Designing a minibinder against a PorT family protein

The target, a PorT family protein from Bacteroidota: MKTYILTLAFGLILSMAHAQQADNEVRTIFGSKQDRSNGGYGAIMVNYSEIMNRDAIVVGGRGAWVVDHNFGLGLGGYGFMTDPQMDDVKGEEYQINGGYGGLILEPIVGAKKPVHLSFPILIGAGGVAYNKHWQEYEPDYEYDYETYEDSDAFFVVEPGVEVEFNMLKFFRLGLSVSYRYTSDISLSYKDDTIGAPTPNVIGSPDMLRGFNYGIVMKFGKF

The starting binder, 64 residues long: NEEEEEEEEKEEAEEMLEILREVLEEIKEIRRRLGGGASYIEDQFLIALIAMLRIAIEIVEAQL

The site is a largely hydrophobic face of the target's strands, including I44, V46, I57, I215, M217 and F219. At one end lie the target's acidic D55 and a loop carrying D83 and P84; at the other is a nonpolar cluster of M167, L168, F170 and F171. The binder has two helices. Helix 2 spans the site, from Y40 and I41 at the acidic end to V60 and Q63 at the cluster, while helix 1 contributes M16 and L20.

All structures and changes in binding described here come from computer prediction, with no laboratory measurement. Each candidate is made from the incumbent, the best design so far, and its edits carry forward only if it takes that place. Edits always name binder residues.

1. Y40M, L49Y and M52A together underperform the starting design in silico. M40 keeps the backbone hydrogen bond to target D83 but loses target M81, and A52 no longer reaches target I44 and V46. The binder shifts, bringing Y49 and helix 1 against the target's N-terminal segment. Those new contacts may be poor compensation for thinner packing at the centre of the site.

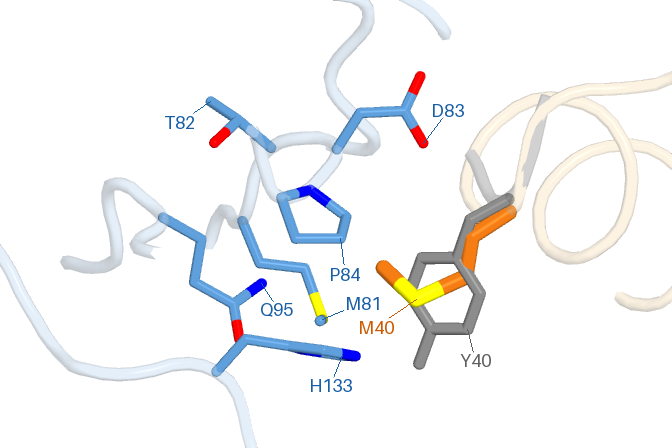
Y40M near target M81, D83 and P84, with the old binder laid onto the new pose; the old side chain is gray, the new one orange and target residues blue. The close-ups each come from a single predicted structure, whose polar contacts are dashed; some don't hold up in repeat predictions, and the text doesn't count them.

2. With I59T and V60E, the design is expected to be a weaker binder. Both edits put polar groups where helix 2 meets the nonpolar cluster. Position 59 loses target F219 and position 60 loses target F171, suggesting that these aromatic rings prefer hydrocarbon neighbours.

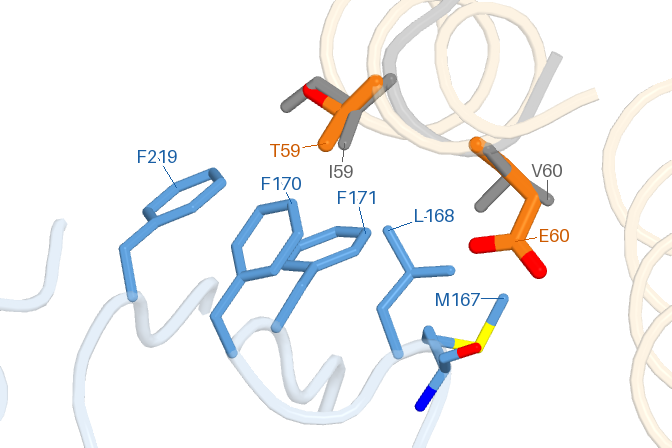
I59T and V60E beside target M167, L168, F170, F171 and F219.

3. The candidate carrying E42M, A48L and A56E underperforms by a wide margin in silico. It has no reliable placement, so only the old contacts offer clues. E42M removes a like charge near target D55, but A48 lies against target V46, and A56 against target F171 and L173. Leucine may crowd the first spot, and glutamate may bury a charge in the second.

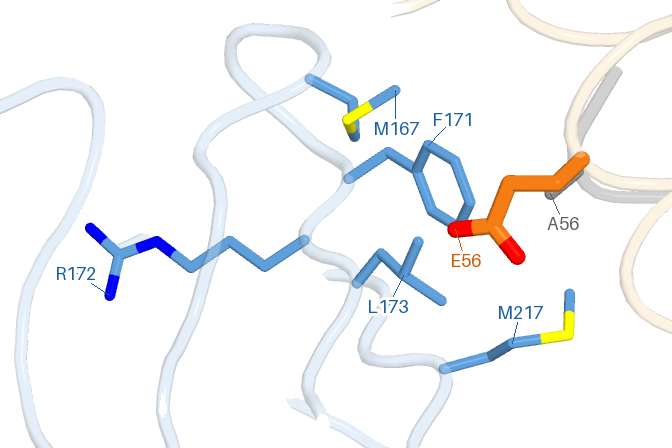
A56E among target M167, F171, L173 and M217.

4. A48D, A56E and Q63D give what is expected to be a much weaker binder, again without a dependable pose. The replaced residues face nonpolar target side chains: V46 for position 48, F171 and L173 for 56, and L168 and F170 for 63. Stripping water from carboxylates to cover such a surface is probably costly, though no single edit can be blamed.

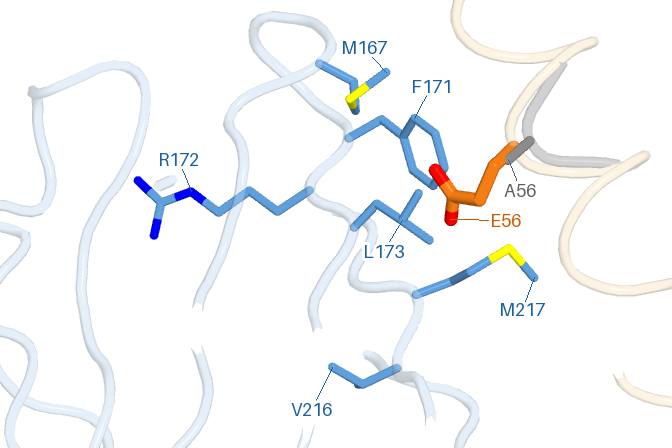
A56E near target F171, L173 and M217, with the variant laid onto the earlier pose.

5. E12R, Q44D and Q63N outperform the starting design in silico. R12, on helix 1, grazes target P114, where glutamate has no lasting partner. D44 brushes target I57 as glutamine does, and the shorter N63 keeps target L168 and F170. These small differences do not explain the gain. All three edits pass into the new incumbent.

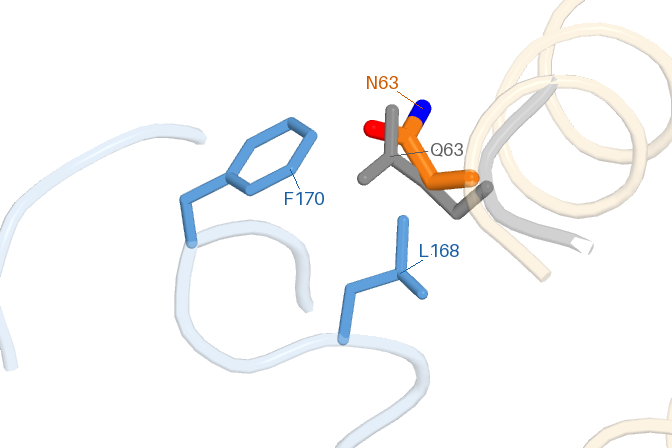
Q63N beside target L168 and F170.

6. E14R, Y40F and E42Q leave predicted binding about the same. Position 14 stays out of the interface, and F40 keeps the backbone hydrogen bond to target D83 and the contact with P84, so the tyrosine hydroxyl looks dispensable. Q42 replaces a like-charge pairing with a hydrogen bond to target D55, yet this attractive chemistry brings the candidate no net gain. The incumbent stays.

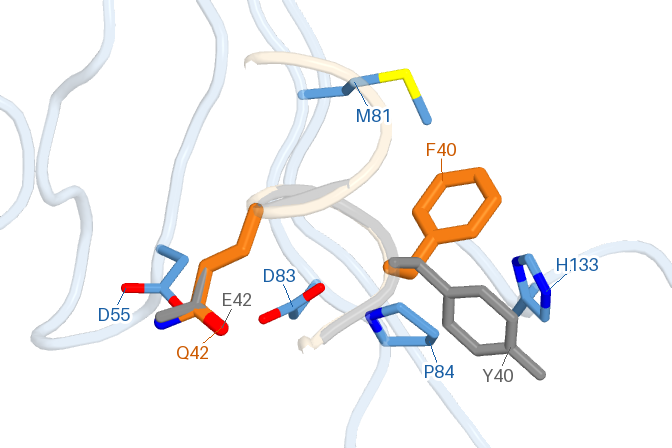
Y40F and E42Q with target D55, D83, P84 and H133.

7. Combining Y40F, M52S and N63V is expected to weaken binding greatly. M52 spans target I44, V46, I215 and M217, whereas serine reaches only M217. F40 slips off target P84, while V63 retains the partners of asparagine. Since Y40F is tolerated in candidate 6, the likeliest cause is a small polar residue leaving the hydrophobic centre unfilled.

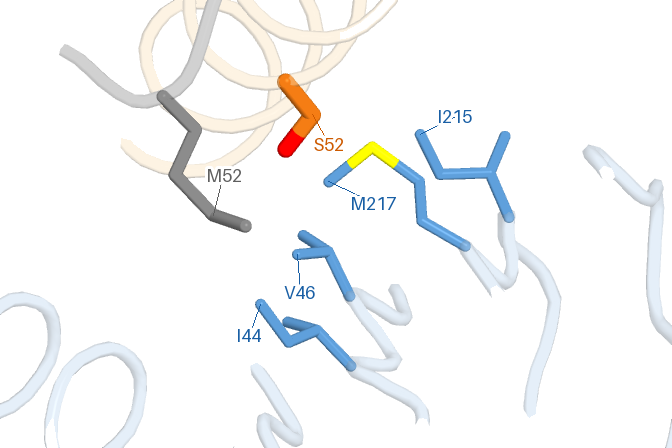
M52S over target I44, V46, I215 and M217.

8. V60Y with N63D underperforms severely in silico, and the binder cannot be placed with any certainty. In the incumbent, V60 rests on target M167 and F171, and N63 on target L168 and F170. Tyrosine may be too bulky here, and aspartate brings a charge to the nonpolar cluster.

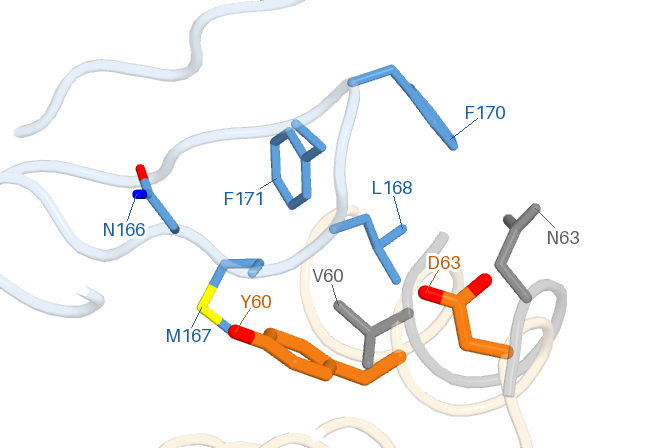
V60Y and N63D near target M167, L168, F170 and F171, with the variant laid onto the earlier pose.

9. A much weaker binder is expected from L20Y and Y40L. L40 preserves the contacts with target D83 and P84, but position 20 moves from target L173 to M167, the binder repositions, and its I59 loses target F171. This points tentatively to Y20, whose hydroxyl may be awkward in nonpolar surroundings.

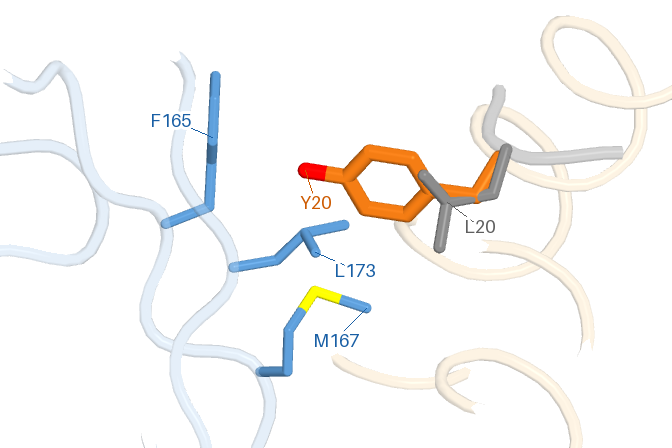
L20Y with target F165, M167 and L173.

10. R12D and A13Q perform on a par with the incumbent in silico and are not kept. On helix 1, D12 gives up the light touch on target P114, while Q13 gains a hydrogen bond to the backbone of target M167. A bond at the rim may gain little over the bonds to water it replaces.

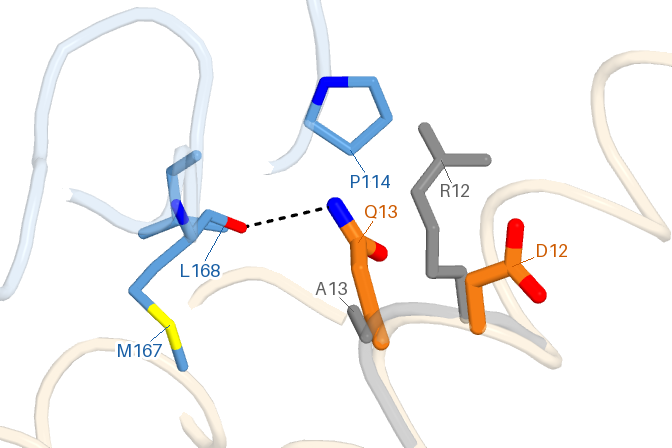
R12D and A13Q near target P114, M167 and L168.

11. The pair L20F and F45M outperforms the incumbent in silico. Position 20 trades target L173 for F171 and M217, good partners for an aromatic ring. Binder M45 holds target V46, N47 and I57 but lets go of Y48. The pose changes: binder E9 now meets target L168 and K169, hydrogen bonding to the latter's backbone, and binder E42 leaves the like charge of target D55. Binder S39 loses its hydrogen bond to that aspartate, and L49 loosens from target I215. Closer engagement of helix 1 plausibly outweighs these losses. Both edits carry forward.

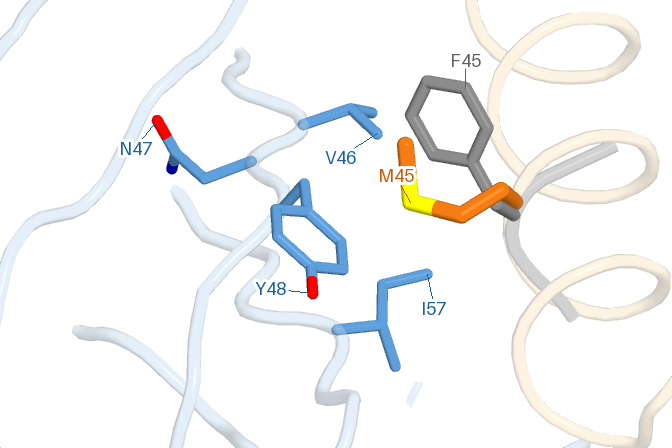
F45M with target V46, N47, Y48 and I57, the old binder laid onto the new pose.

12. A13E, I41S and A51V are expected to make a far weaker binder, and no trustworthy pose emerges. In the incumbent, I41 nestles between target residues 55 to 57 and 81 to 83, A13 now touches target L168, and A51 has no regular target partner. Serine probably leaves the niche at 41 underfilled, and glutamate beside a leucine may add to the cost.

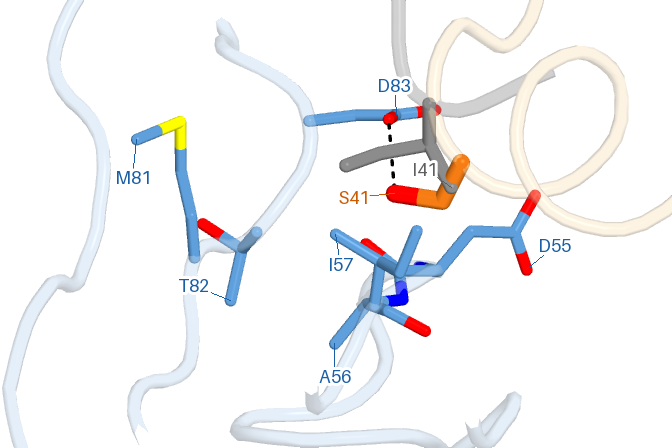
I41S among target D55, A56, I57, M81, T82 and D83.

13. I41E and M52I underperform heavily in silico, leaving the binder's position unresolved. Glutamate at 41 would sit between target D55 and D83, where repulsion is likely. Branched isoleucine may also fail to follow the flexible M52 across target I44, M45, V46, I215 and M217. The two effects cannot be separated.

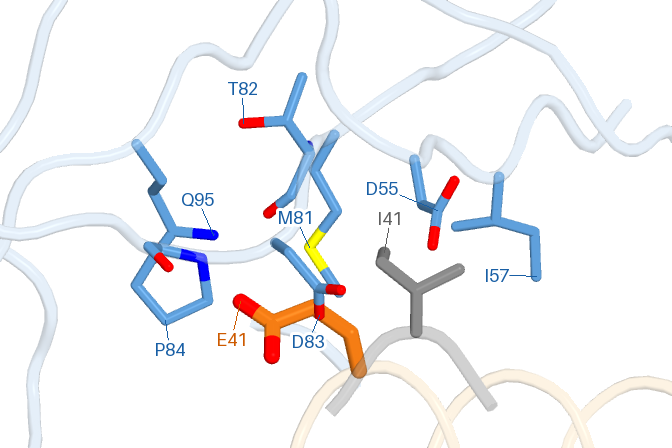
I41E near target D55, I57, M81 and D83, with the variant laid onto the earlier pose.

14. With L49P and A51V, predicted binding falls sharply, and there is no credible model of the complex. L49 only skims target V46 and I215, and A51 has no lasting target contact, so little direct packing is at stake. More likely, proline, which lacks a backbone amide hydrogen, disrupts the middle of helix 2.

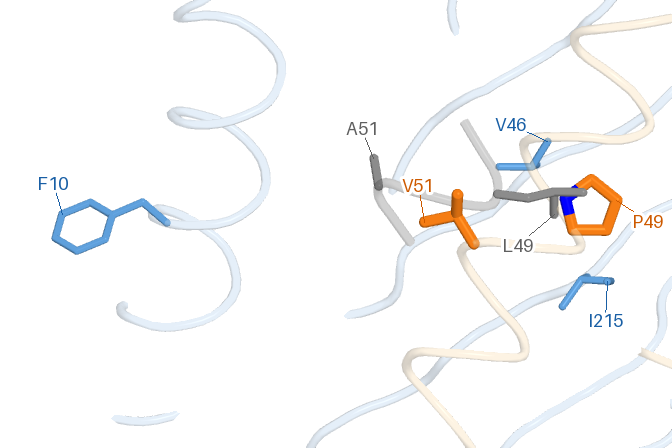
L49P and A51V with target F10, V46 and I215.

15. M16L plus F20Y is expected to be a much weaker binder. Position 16 loses target M167, L168 and F171, and Y20 leaves target F171 and M217 for M167. As the binder moves, its E9 detaches and E42 returns toward target D55. The echo of candidate 9 suggests that a hydroxyl is unwelcome at 20, although neither candidate tests it alone.

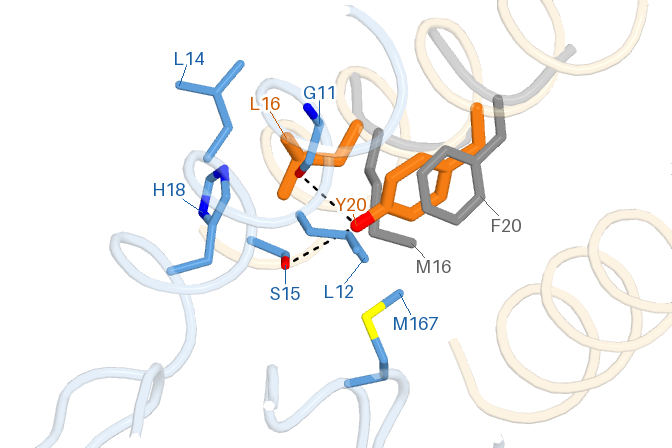
F20Y and M16L near target L12, S15, H18 and M167, the old binder laid onto the new pose.

16. I41V and V60I yield what is expected to be a stronger binder. V41 gives up target I57 and M81 but stays against D55, A56, T82 and D83, keeping its backbone hydrogen bond. I60 adds target F171 to L168 and F170, and binder L49 settles onto target V46. Fuller packing in the cluster may drive the gain, with valine simply sufficient at 41. Both edits join the incumbent.

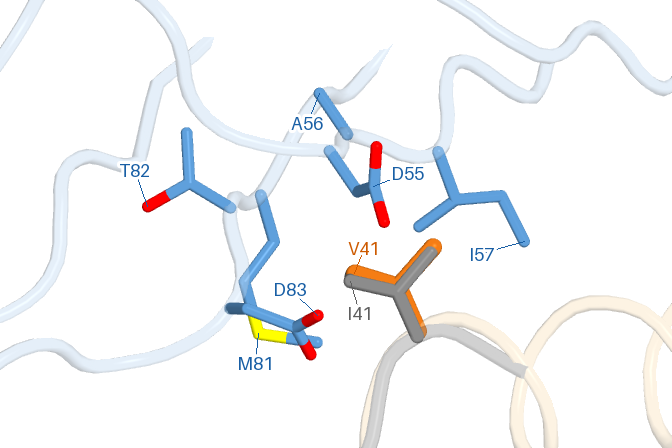
I41V among target D55, A56, I57, M81, T82 and D83.

17. R12S and I55P underperform in silico. Serine drops the arginine's faint contacts with target M167 and L168. Position 55 loses target I44, and the neighbouring binder A56 loses target M217, as might happen if proline distorts this turn of helix 2.

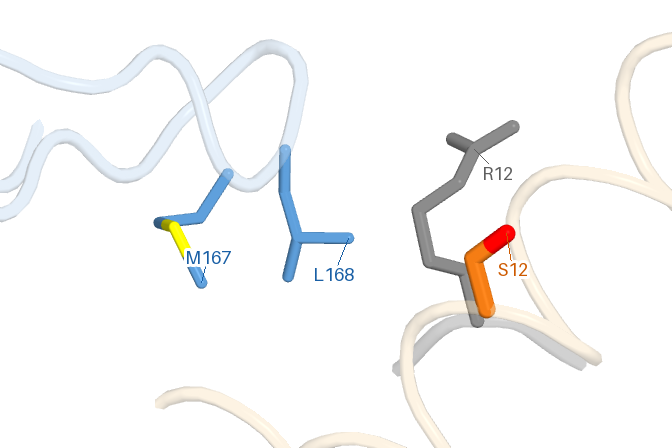
R12S beside target M167 and L168.

18. A13V, F20A and D44E underperform the incumbent greatly in silico. Alanine cannot reach target F171 and M217 as the ring does. Position 13 moves from target L168 to M167, and E44 has a looser hold on target I57. The binder shifts and its E9 contacts vanish, consistent with F20 helping to seat helix 1, though the other edits may contribute.

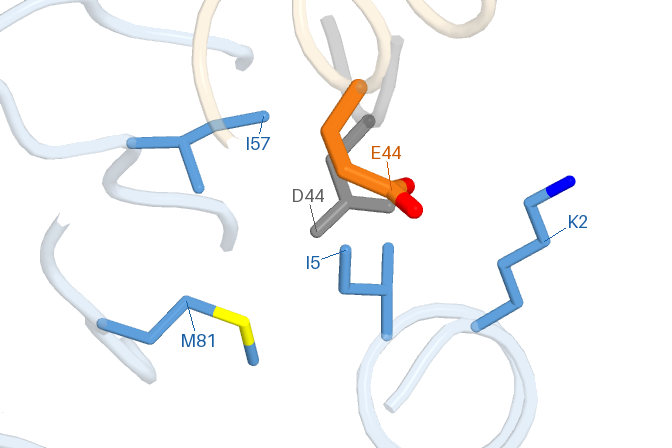
D44E with target K2, I5, I57 and M81.

The best design overall is candidate 16, which carries E12R, L20F, I41V, Q44D, F45M, V60I and Q63N. It is expected to be a much stronger binder than the starting design, and its interface is modelled with confidence.

Its sequence: NEEEEEEEEKERAEEMLEIFREVLEEIKEIRRRLGGGASYVEDDMLIALIAMLRIAIEIIEANL

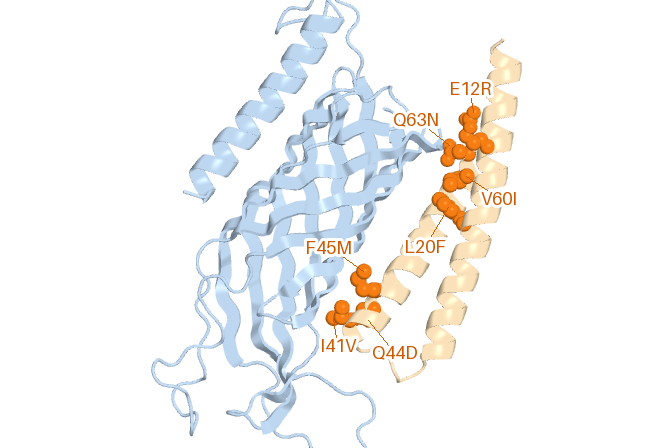
The final complex, with the target pale blue, the binder pale orange and side chains that differ from the start as orange spheres.

What does this target want? Because edits come in groups, preferences at single positions are inferences, but the predictions favor a continuous nonpolar stripe along helix 2. At the acidic end, they favor valine or isoleucine at binder position 41 and an aromatic residue at 40, both making backbone hydrogen bonds to target D83. Across the strands, they favor methionine at 45 and 52, with alanine at 48 and 56. At the far end, they favor isoleucine at 59 and 60 against the target's phenylalanines, and a neutral amide at 63. On helix 1, the favored arrangement sets M16 and F20 against target F171, with E9 reaching the backbone of target K169.

The predictions disfavor designs with acidic residues at binder positions 41, 48, 56, 60 or 63, very small side chains at 20, 41 or 52, tyrosine at 20 or 60, or proline within helix 2. Added hydrogen bonds from positions 13 and 42 bring no evident benefit, so the predictions put well-fitted hydrophobic packing first.